Q: How does a small protein grip a mostly helical surface where tryptophan, leucine and methionine lie beside charged side chains? That is the problem posed by this site on a bacterial aminoglycoside phosphotransferase domain-containing protein.

The target sequence is: MQEIQLKGGRTTFGVVRIGNKLYRPHKQESNFANSVLKFLETQNFPYSQKYLGRDEKGRDMFEFIDGSVPIEIGDTTPSQLNDFMQIIKQMHDLTEKISPQGKVICHNDLSPCNTVFRNNHPVGIIDWDSAAYGERWEDLTYILWL

The starting 72-residue minibinder is: QDERYKKLFEILREIVYNVAKNNEEGAKEAAKEYAKHVFAAKGKDPNDEDFIKEFAKKFKKLAKELMDIIIQ

Structure prediction before any mutation:
Amino acid sequence: MQEIQLKGGRTTFGVVRIGNKLYRPHKQESNFANSVLKFLETQNFPYSQKYLGRDEKGRDMFEFIDGSVPIEIGDTTPSQLNDFMQIIKQMHDLTEKISPQGKVICHNDLSPCNTVFRNNHPVGIIDWDSAAYGERWEDLTYILWL
Amino acid sequence: QDERYKKLFEILREIVYNVAKNNEEGAKEAAKEYAKHVFAAKGKDPNDEDFIKEFAKKFKKLAKELMDIIIQ
């Protein structure tokens, strides 16, 4: 199967695609993010990467999300933004129960370049390495940054 | 250059924080400060009071609308 180097992410050095899987070098700081992705899968949250564990080389494996990633700021329509905000609310609501009181899990890097679109609708959020406990408003800062 | 982006992000965070805490006056003032920095970065007059106020008002309104979605 052909190994394809991926470029275009802000910090995605060393990421390769093989078939329908994405591989990236493992980092200790990714352990929390990977546990969040596993939790979201148990909740049937459909808009996150599916974390598949480690391969024989110790890389983190994810299911590849087919679609397009907007690169430029301002490519998002009002309807797409509203859909995106509803997805973020759902993720915050689900993670509240596993978070300290008054907290949720924030992605902390929400931007068009970390959102995969299909047919002009958001279908997945990628690059969860900045995930941490926080208040709901903190994720909005990143959305408005763009 | 890094310090300019860090400053802009911190001001933006202040807007969002004040909107989240229903501090209308704090959000208004932070939005005006943000508008001045954005306007200066684009080579426009950061003391154009009418334009600064209009930009800040629209930006604060957007932040509030998005906040209402995620906080209820």

A: It has to cover the greasy groups while accommodating the charges. The starting binder lays helix 1 along the target's Trp137, Thr141 and Trp145, and helix 3 against Met85, Leu140 and Leu144. All structures and outcomes here are computed, with no experimental check. Each step mutates the binder and is compared with the baseline, the best design so far.

Q: If we swap in p.Leu66Phe, does the binder hold onto the target any differently?

A: Yes, it is predicted to lose hold. Leu66, in helix 3, nestles against the target's Leu81, Met85 and Leu140. The variant has no reliable modelled placement, but a rigid aromatic ring may fit this hydrophobic patch less well than leucine.

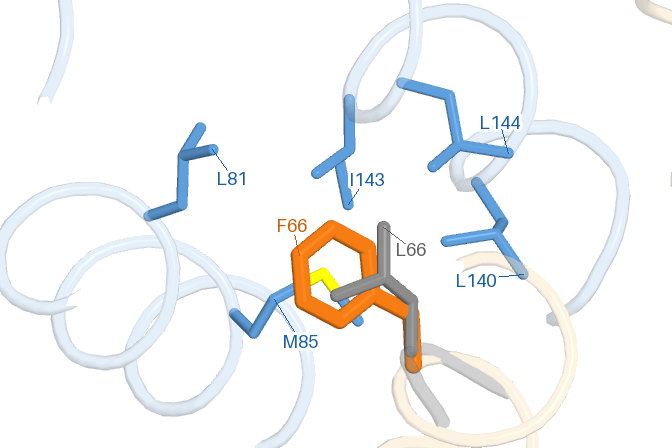
The site of p.Leu66Phe near target Leu81, Met85 and Leu140, with the old side chain gray, the new one orange and target residues blue. In every panel, a dashed line is a polar contact in that particular model; some don't hold up in repeat predictions, and the text doesn't count them.

Q: Does p.Ile70Thr reduce affinity for the target?

A: Yes, predicted affinity falls sharply. Ile70, also in helix 3, touches the target's Met85 and makes a backbone hydrogen bond to Arg136. Threonine leaves the binding geometry uncertain; being smaller and more polar, it probably covers methionine poorly.

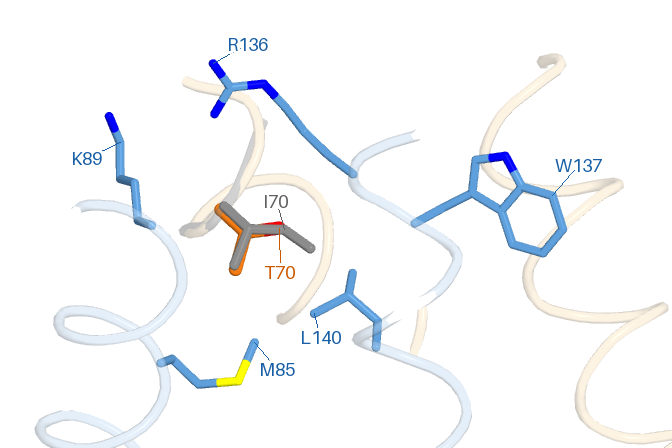
A close-up of p.Ile70Thr with target Met85, Arg136 and Leu140.

Q: Is the binder improved by p.Leu62Glu?

A: It appears not; predicted binding worsens greatly, and no dependable arrangement emerges. Leu62 in helix 3 rests on the target's Leu144. A carboxylate there would likely give up water without gaining a polar partner.

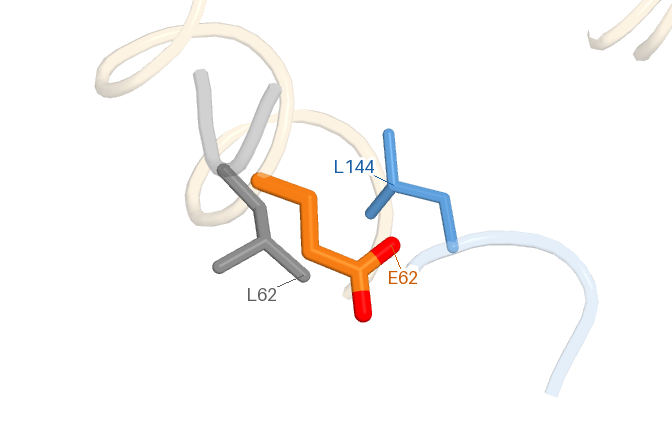
The p.Leu62Glu variant overlaid on the earlier design's pose, beside target Leu144.

Q: True or false: with p.Leu66Glu, the binder no longer binds as well as the baseline.

A: True, it is expected to bind far less well. The new contacts are uncertain, but the target's Leu81, Met85 and Leu140 offer no side chain to offset a charge. Together with the phenylalanine result, this suggests that both shape and hydrophobicity matter here.

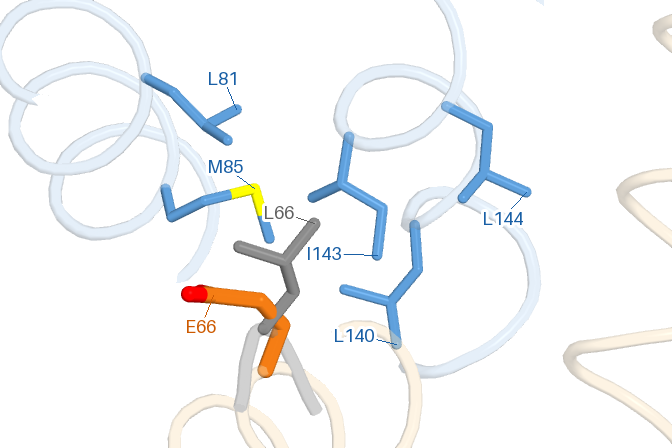
The p.Leu66Glu mutation among target Leu81, Met85 and Leu140.

Q: Does p.Ala20Tyr compromise recognition of the target?

A: No, predicted recognition improves, and this becomes the baseline. Position 20 in helix 1 touches the target's Trp137 with either residue, though tyrosine may cover more of the indole ring. The gain comes despite the loss of a salt bridge from binder Lys21 to target Glu135.

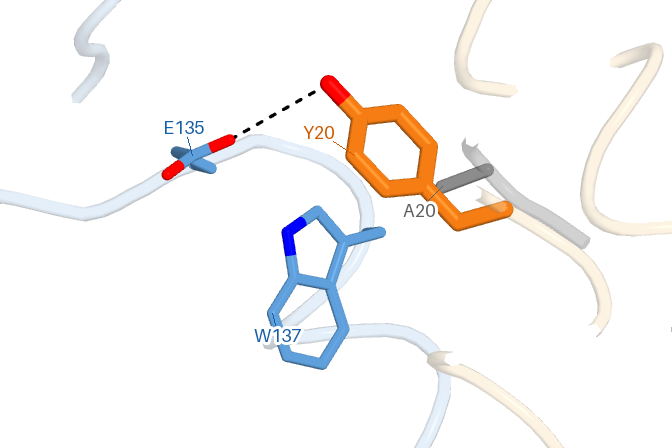
Position 20 in p.Ala20Tyr, with target Glu135 and Trp137.

Q: Is the interaction likely to be reinforced by p.Ile70Val?

A: No, it is predicted to be undermined. In the new baseline, Ile70 reaches the target's Met85, Ile88 and His92. Valine, one carbon shorter, keeps only Met85, so the extra reach seems useful.

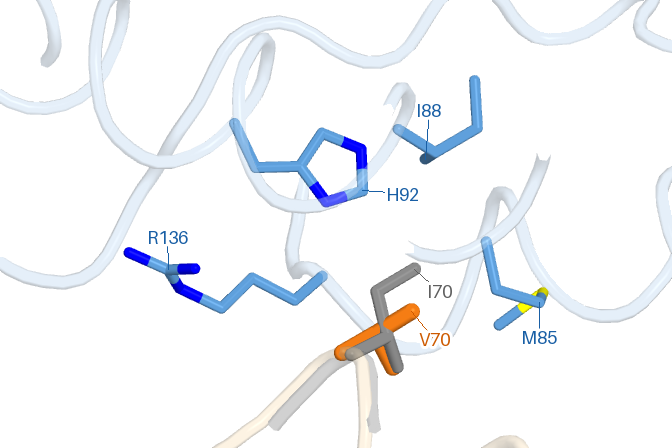
A view of p.Ile70Val with target Met85, Ile88 and His92.

Q: With p.Arg13Tyr swapped in, does the binder hold on any differently?

A: Yes, its modelled hold is much weaker. Arg13 in helix 1 lies against the target's Trp137 and Thr141 and forms a salt bridge with Glu138. The variant cannot be placed with confidence, but neutral tyrosine cannot supply that charge pairing, and its ring may be awkward here.

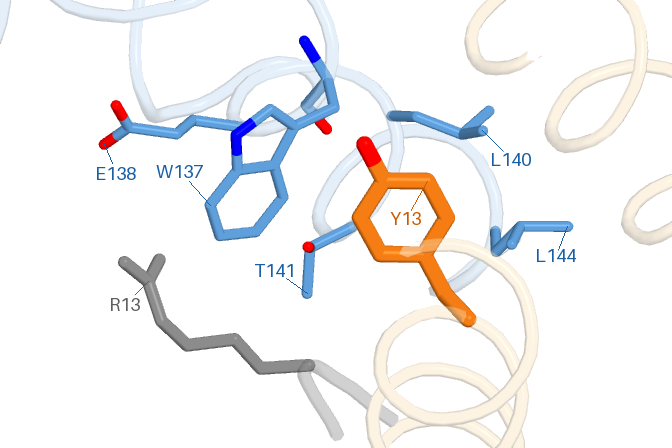
The p.Arg13Tyr variant superimposed on the earlier design's pose, near target Trp137, Glu138 and Thr141.

Q: Does p.Tyr17Leu lower affinity?

A: Yes, computed affinity drops steeply, with no trustworthy placement on the target. Tyr17, a helical turn beyond Arg13, also leans on the target's Trp137. Leucine is hydrophobic but lacks a flat aromatic face, which may be what suits the tryptophan.

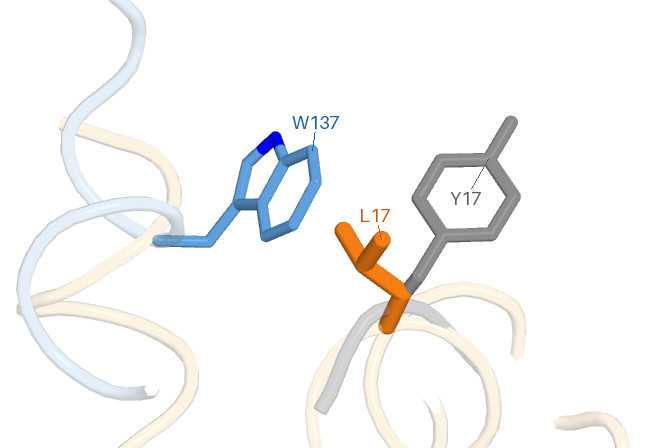
The p.Tyr17Leu variant laid onto the earlier design's pose, beside target Trp137.

Q: Does p.Ile70Trp make a better binder?

A: It appears not; predicted binding is far worse and the docking is uncertain. An indole may be too bulky for the space that isoleucine occupies by the target's Met85, Ile88 and His92. With smaller residues also faring worse, the fit looks size-sensitive.

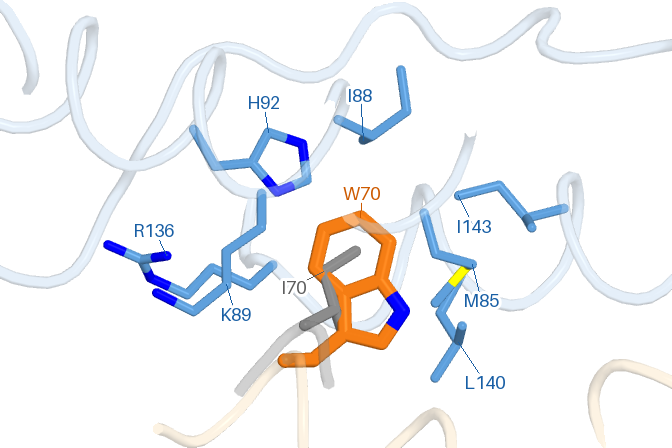
A close-up of p.Ile70Trp amid target Met85, Ile88, Lys89 and His92.

Q: True or false: p.Leu12Arg leaves the binder binding less well than the baseline.

A: False; it is predicted to bind far better, and the mutation joins Tyr20 in the baseline. Leu12 in helix 1 touches the target's Thr141, Leu144 and Trp145. Arginine keeps those contacts and adds a hydrogen bond to the Thr141 backbone, although binder Val16 loses touch with Thr141. Arginine's long hydrocarbon stem plausibly stands in for leucine while its tip supplies a polar anchor.

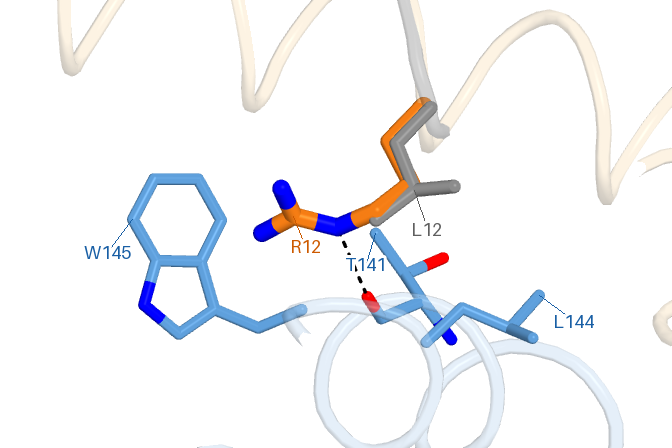
The p.Leu12Arg mutation against target Thr141, Leu144 and Trp145.

Q: Is recognition compromised by p.Tyr20Ser?

A: No, predicted recognition is essentially unaffected, and Tyr20 stays. Serine still touches the target's Trp137. A large ring is therefore apparently dispensable here, at least with Arg12 present, and coverage of the indole may not be the whole reason for tyrosine's earlier gain.

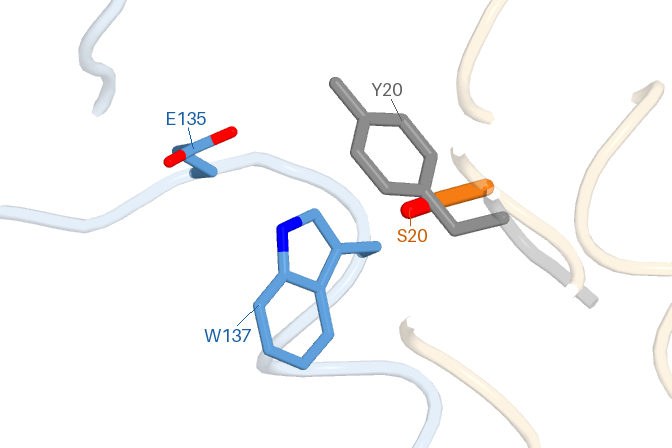
Position 20 in p.Tyr20Ser, alongside target Glu135 and Trp137.

Q: Is p.Gln72Ser likely to reinforce the interaction?

A: No, the prediction leaves it about as is, so Gln72 stays. This C-terminal loop residue only grazes the target's Lys89. With serine, a backbone hydrogen bond to Lys89 appears, while binder Arg12 loses its close packing with Thr141. A bond at a mobile chain end may be worth little.

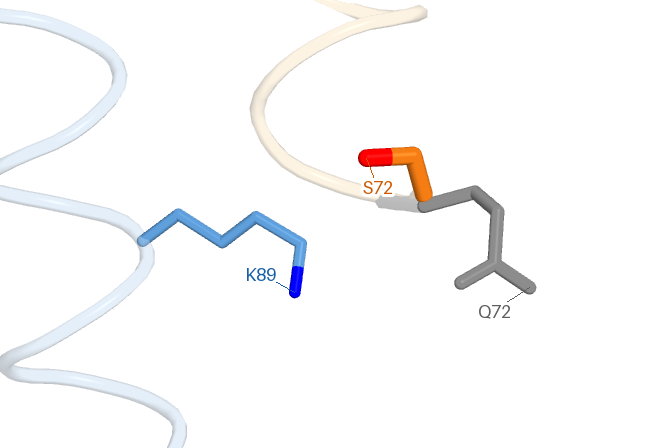
A view of p.Gln72Ser beside target Lys89.

Q: If p.Ile69Leu goes in, does the hold change?

A: Not really; the modelled hold is much as before, and the baseline stands. Both isomers touch the target's Met85 from helix 3, suggesting some freedom in side-chain shape. Arg12 again loses its packing with Thr141, so that contact alone seems to matter little.

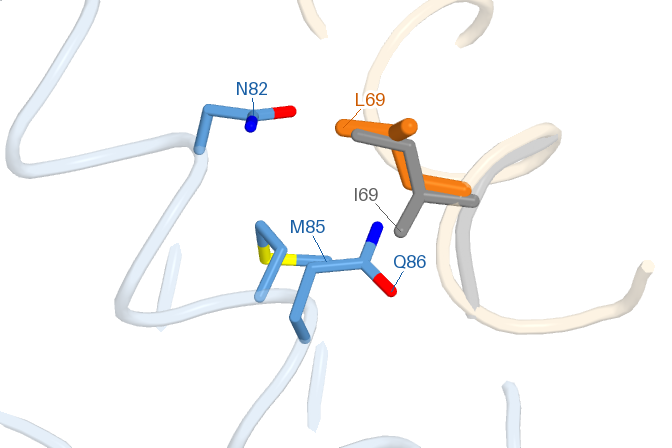
The p.Ile69Leu site with target Asn82, Met85 and Gln86.

Q: Does p.Tyr17Leu reduce affinity now that the baseline carries Arg12?

A: Yes, predicted affinity decreases, though less severely than before. This time leucine can be placed, and it still meets the target's Trp137, while the Arg12 packing with Thr141 lapses. Arg12 may cushion the loss, but tyrosine is favored in both backgrounds.

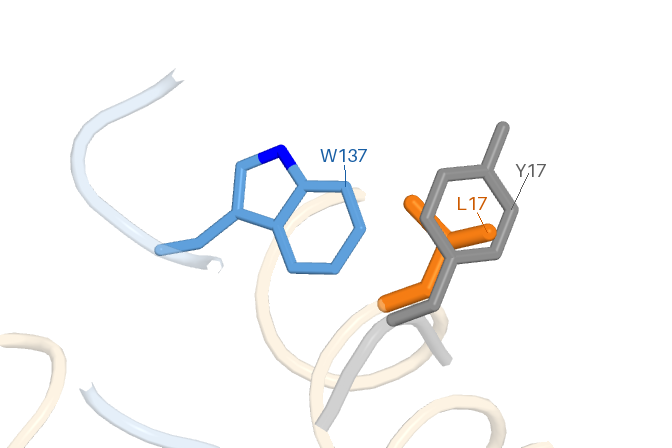
A close-up of p.Tyr17Leu next to target Trp137.

Q: Is the binder improved by p.Tyr20Val?

A: It appears not; computed binding worsens greatly. Valine still touches the target's Trp137, but binder Met67 loses that tryptophan and Arg12 loses its packing with Thr141. Since serine is tolerated, small size is an unlikely cause. Valine branches right beside the backbone, unlike alanine, serine or tyrosine, and may disturb the helix or its seating.

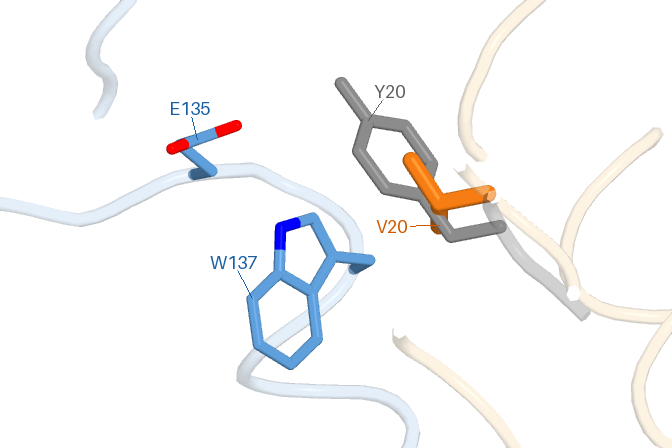
Position 20 in p.Tyr20Val, near target Glu135 and Trp137.

Q: True or false: with p.Arg13His, the binder falls short of the baseline.

A: True, it is predicted to bind less well. Histidine keeps contact with the target's Trp137 and gains a hydrogen bond to Thr141, but the Glu138 salt bridge goes, as does the Arg12 packing with Thr141. A shorter, mostly neutral side chain seems a poor substitute for the charge pair.

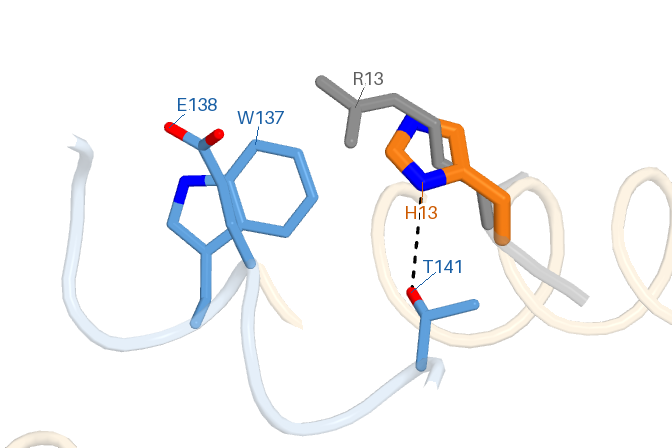
The p.Arg13His mutation with target Trp137, Glu138 and Thr141.

Q: Does p.Met67Glu compromise recognition?

A: Yes, predicted recognition suffers badly, and the variant has no well-defined position on the target. Met67 in helix 3 lies against the target's Trp137 and Leu140. As at positions 62 and 66, a charge on a nonpolar surface is the likely problem.

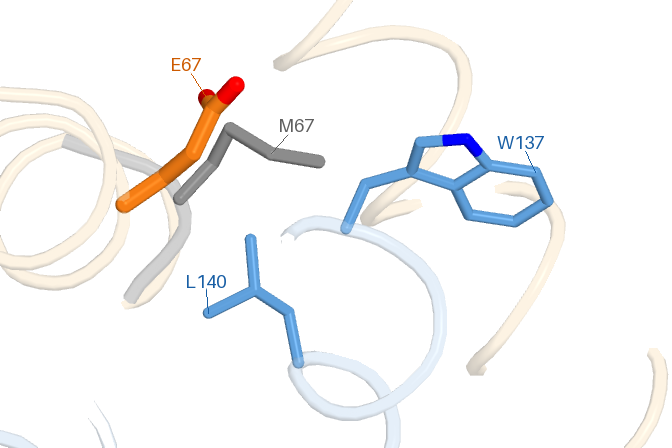
A view of p.Met67Glu by target Trp137 and Leu140.

Q: Is the interaction likely to be reinforced by p.Ile71Met?

A: No, it is expected to stay about the same, so Ile71 remains. Either residue touches the target's Arg136 from the end of helix 3, although the Arg12 packing with Thr141 drops out with methionine. This edge position seems to accept either hydrophobic shape.

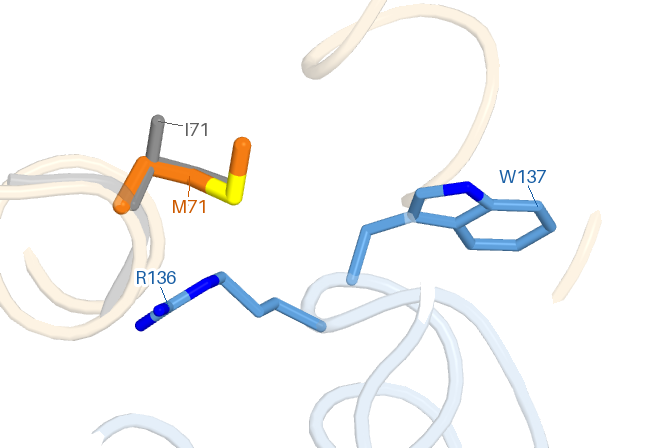
The p.Ile71Met site with target Arg136 and Trp137.

Q: If we swap in p.Arg13Leu, does the binder hold on any differently?

A: Yes, it is predicted to lose hold. Leucine touches the target's Trp137 and Thr141, and binder Val16 regains Thr141 as Arg12 loses its packing there. But the Glu138 salt bridge is gone. Tyrosine, histidine and leucine all fall short here, which points to arginine's charge and reach.

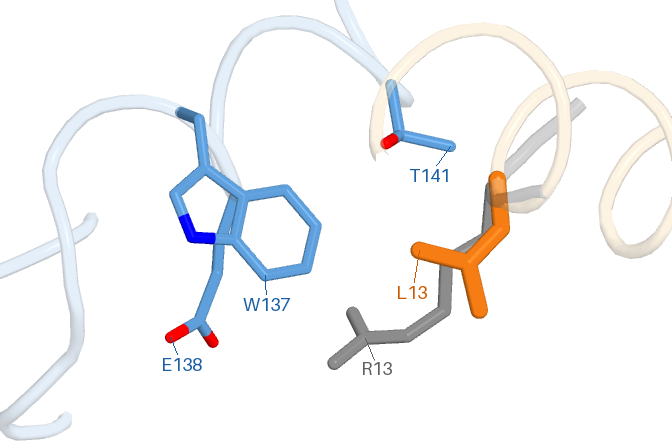
A close-up of p.Arg13Leu with target Trp137, Glu138 and Thr141.

Q: Which design comes out best overall?

A: The one carrying p.Leu12Arg and p.Ala20Tyr. It is predicted to bind far better than the start, with a confidently modelled interface.

Its sequence is: QDERYKKLFEIRREIVYNVYKNNEEGAKEAAKEYAKHVFAAKGKDPNDEDFIKEFAKKFKKLAKELMDIIIQ

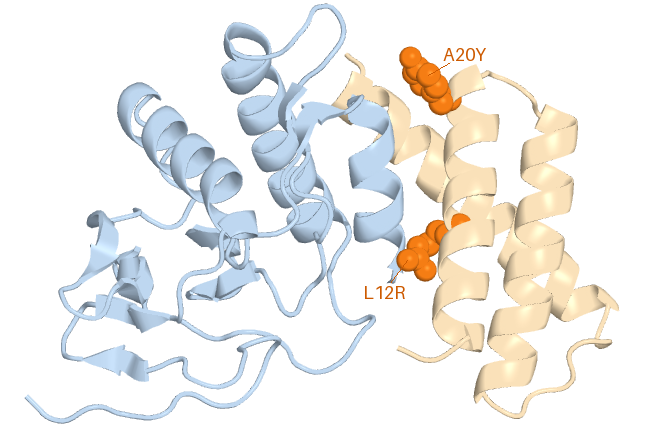
The whole final complex, with the target pale blue, the binder pale orange and side chains that differ from the start as orange spheres.

Q: What does this target want from a binder?

A: On helix 1, the predictions favor arginine at position 12, lying along the target's Leu144 and Trp145 and hydrogen bonding to the Thr141 backbone, and arginine at 13, paired with Glu138. Against the target's Trp137, they favor tyrosine at 17 and tyrosine or serine at 20. Binder Tyr5, Phe9, Val16 and Phe59 also line the interface, but their importance is untested.

On helix 3, they favor medium-sized nonpolar side chains: Leu62 against the target's Leu144, Leu66 against Leu81, Met85 and Leu140, Met67 against Trp137 and Leu140, and Ile70 against Met85, Ile88 and His92. Binder positions 69, 71 and 72 tolerate the modest changes tried.

The predictions argue against glutamate at 62, 66 or 67, aromatic bulk at 66 or 70, a smaller residue at 70, leucine at 17, valine at 20, and giving up the salt bridge at 13. Charge is favored where it can reach a polar partner, and closely fitting hydrophobic side chains across the greasy core of the site.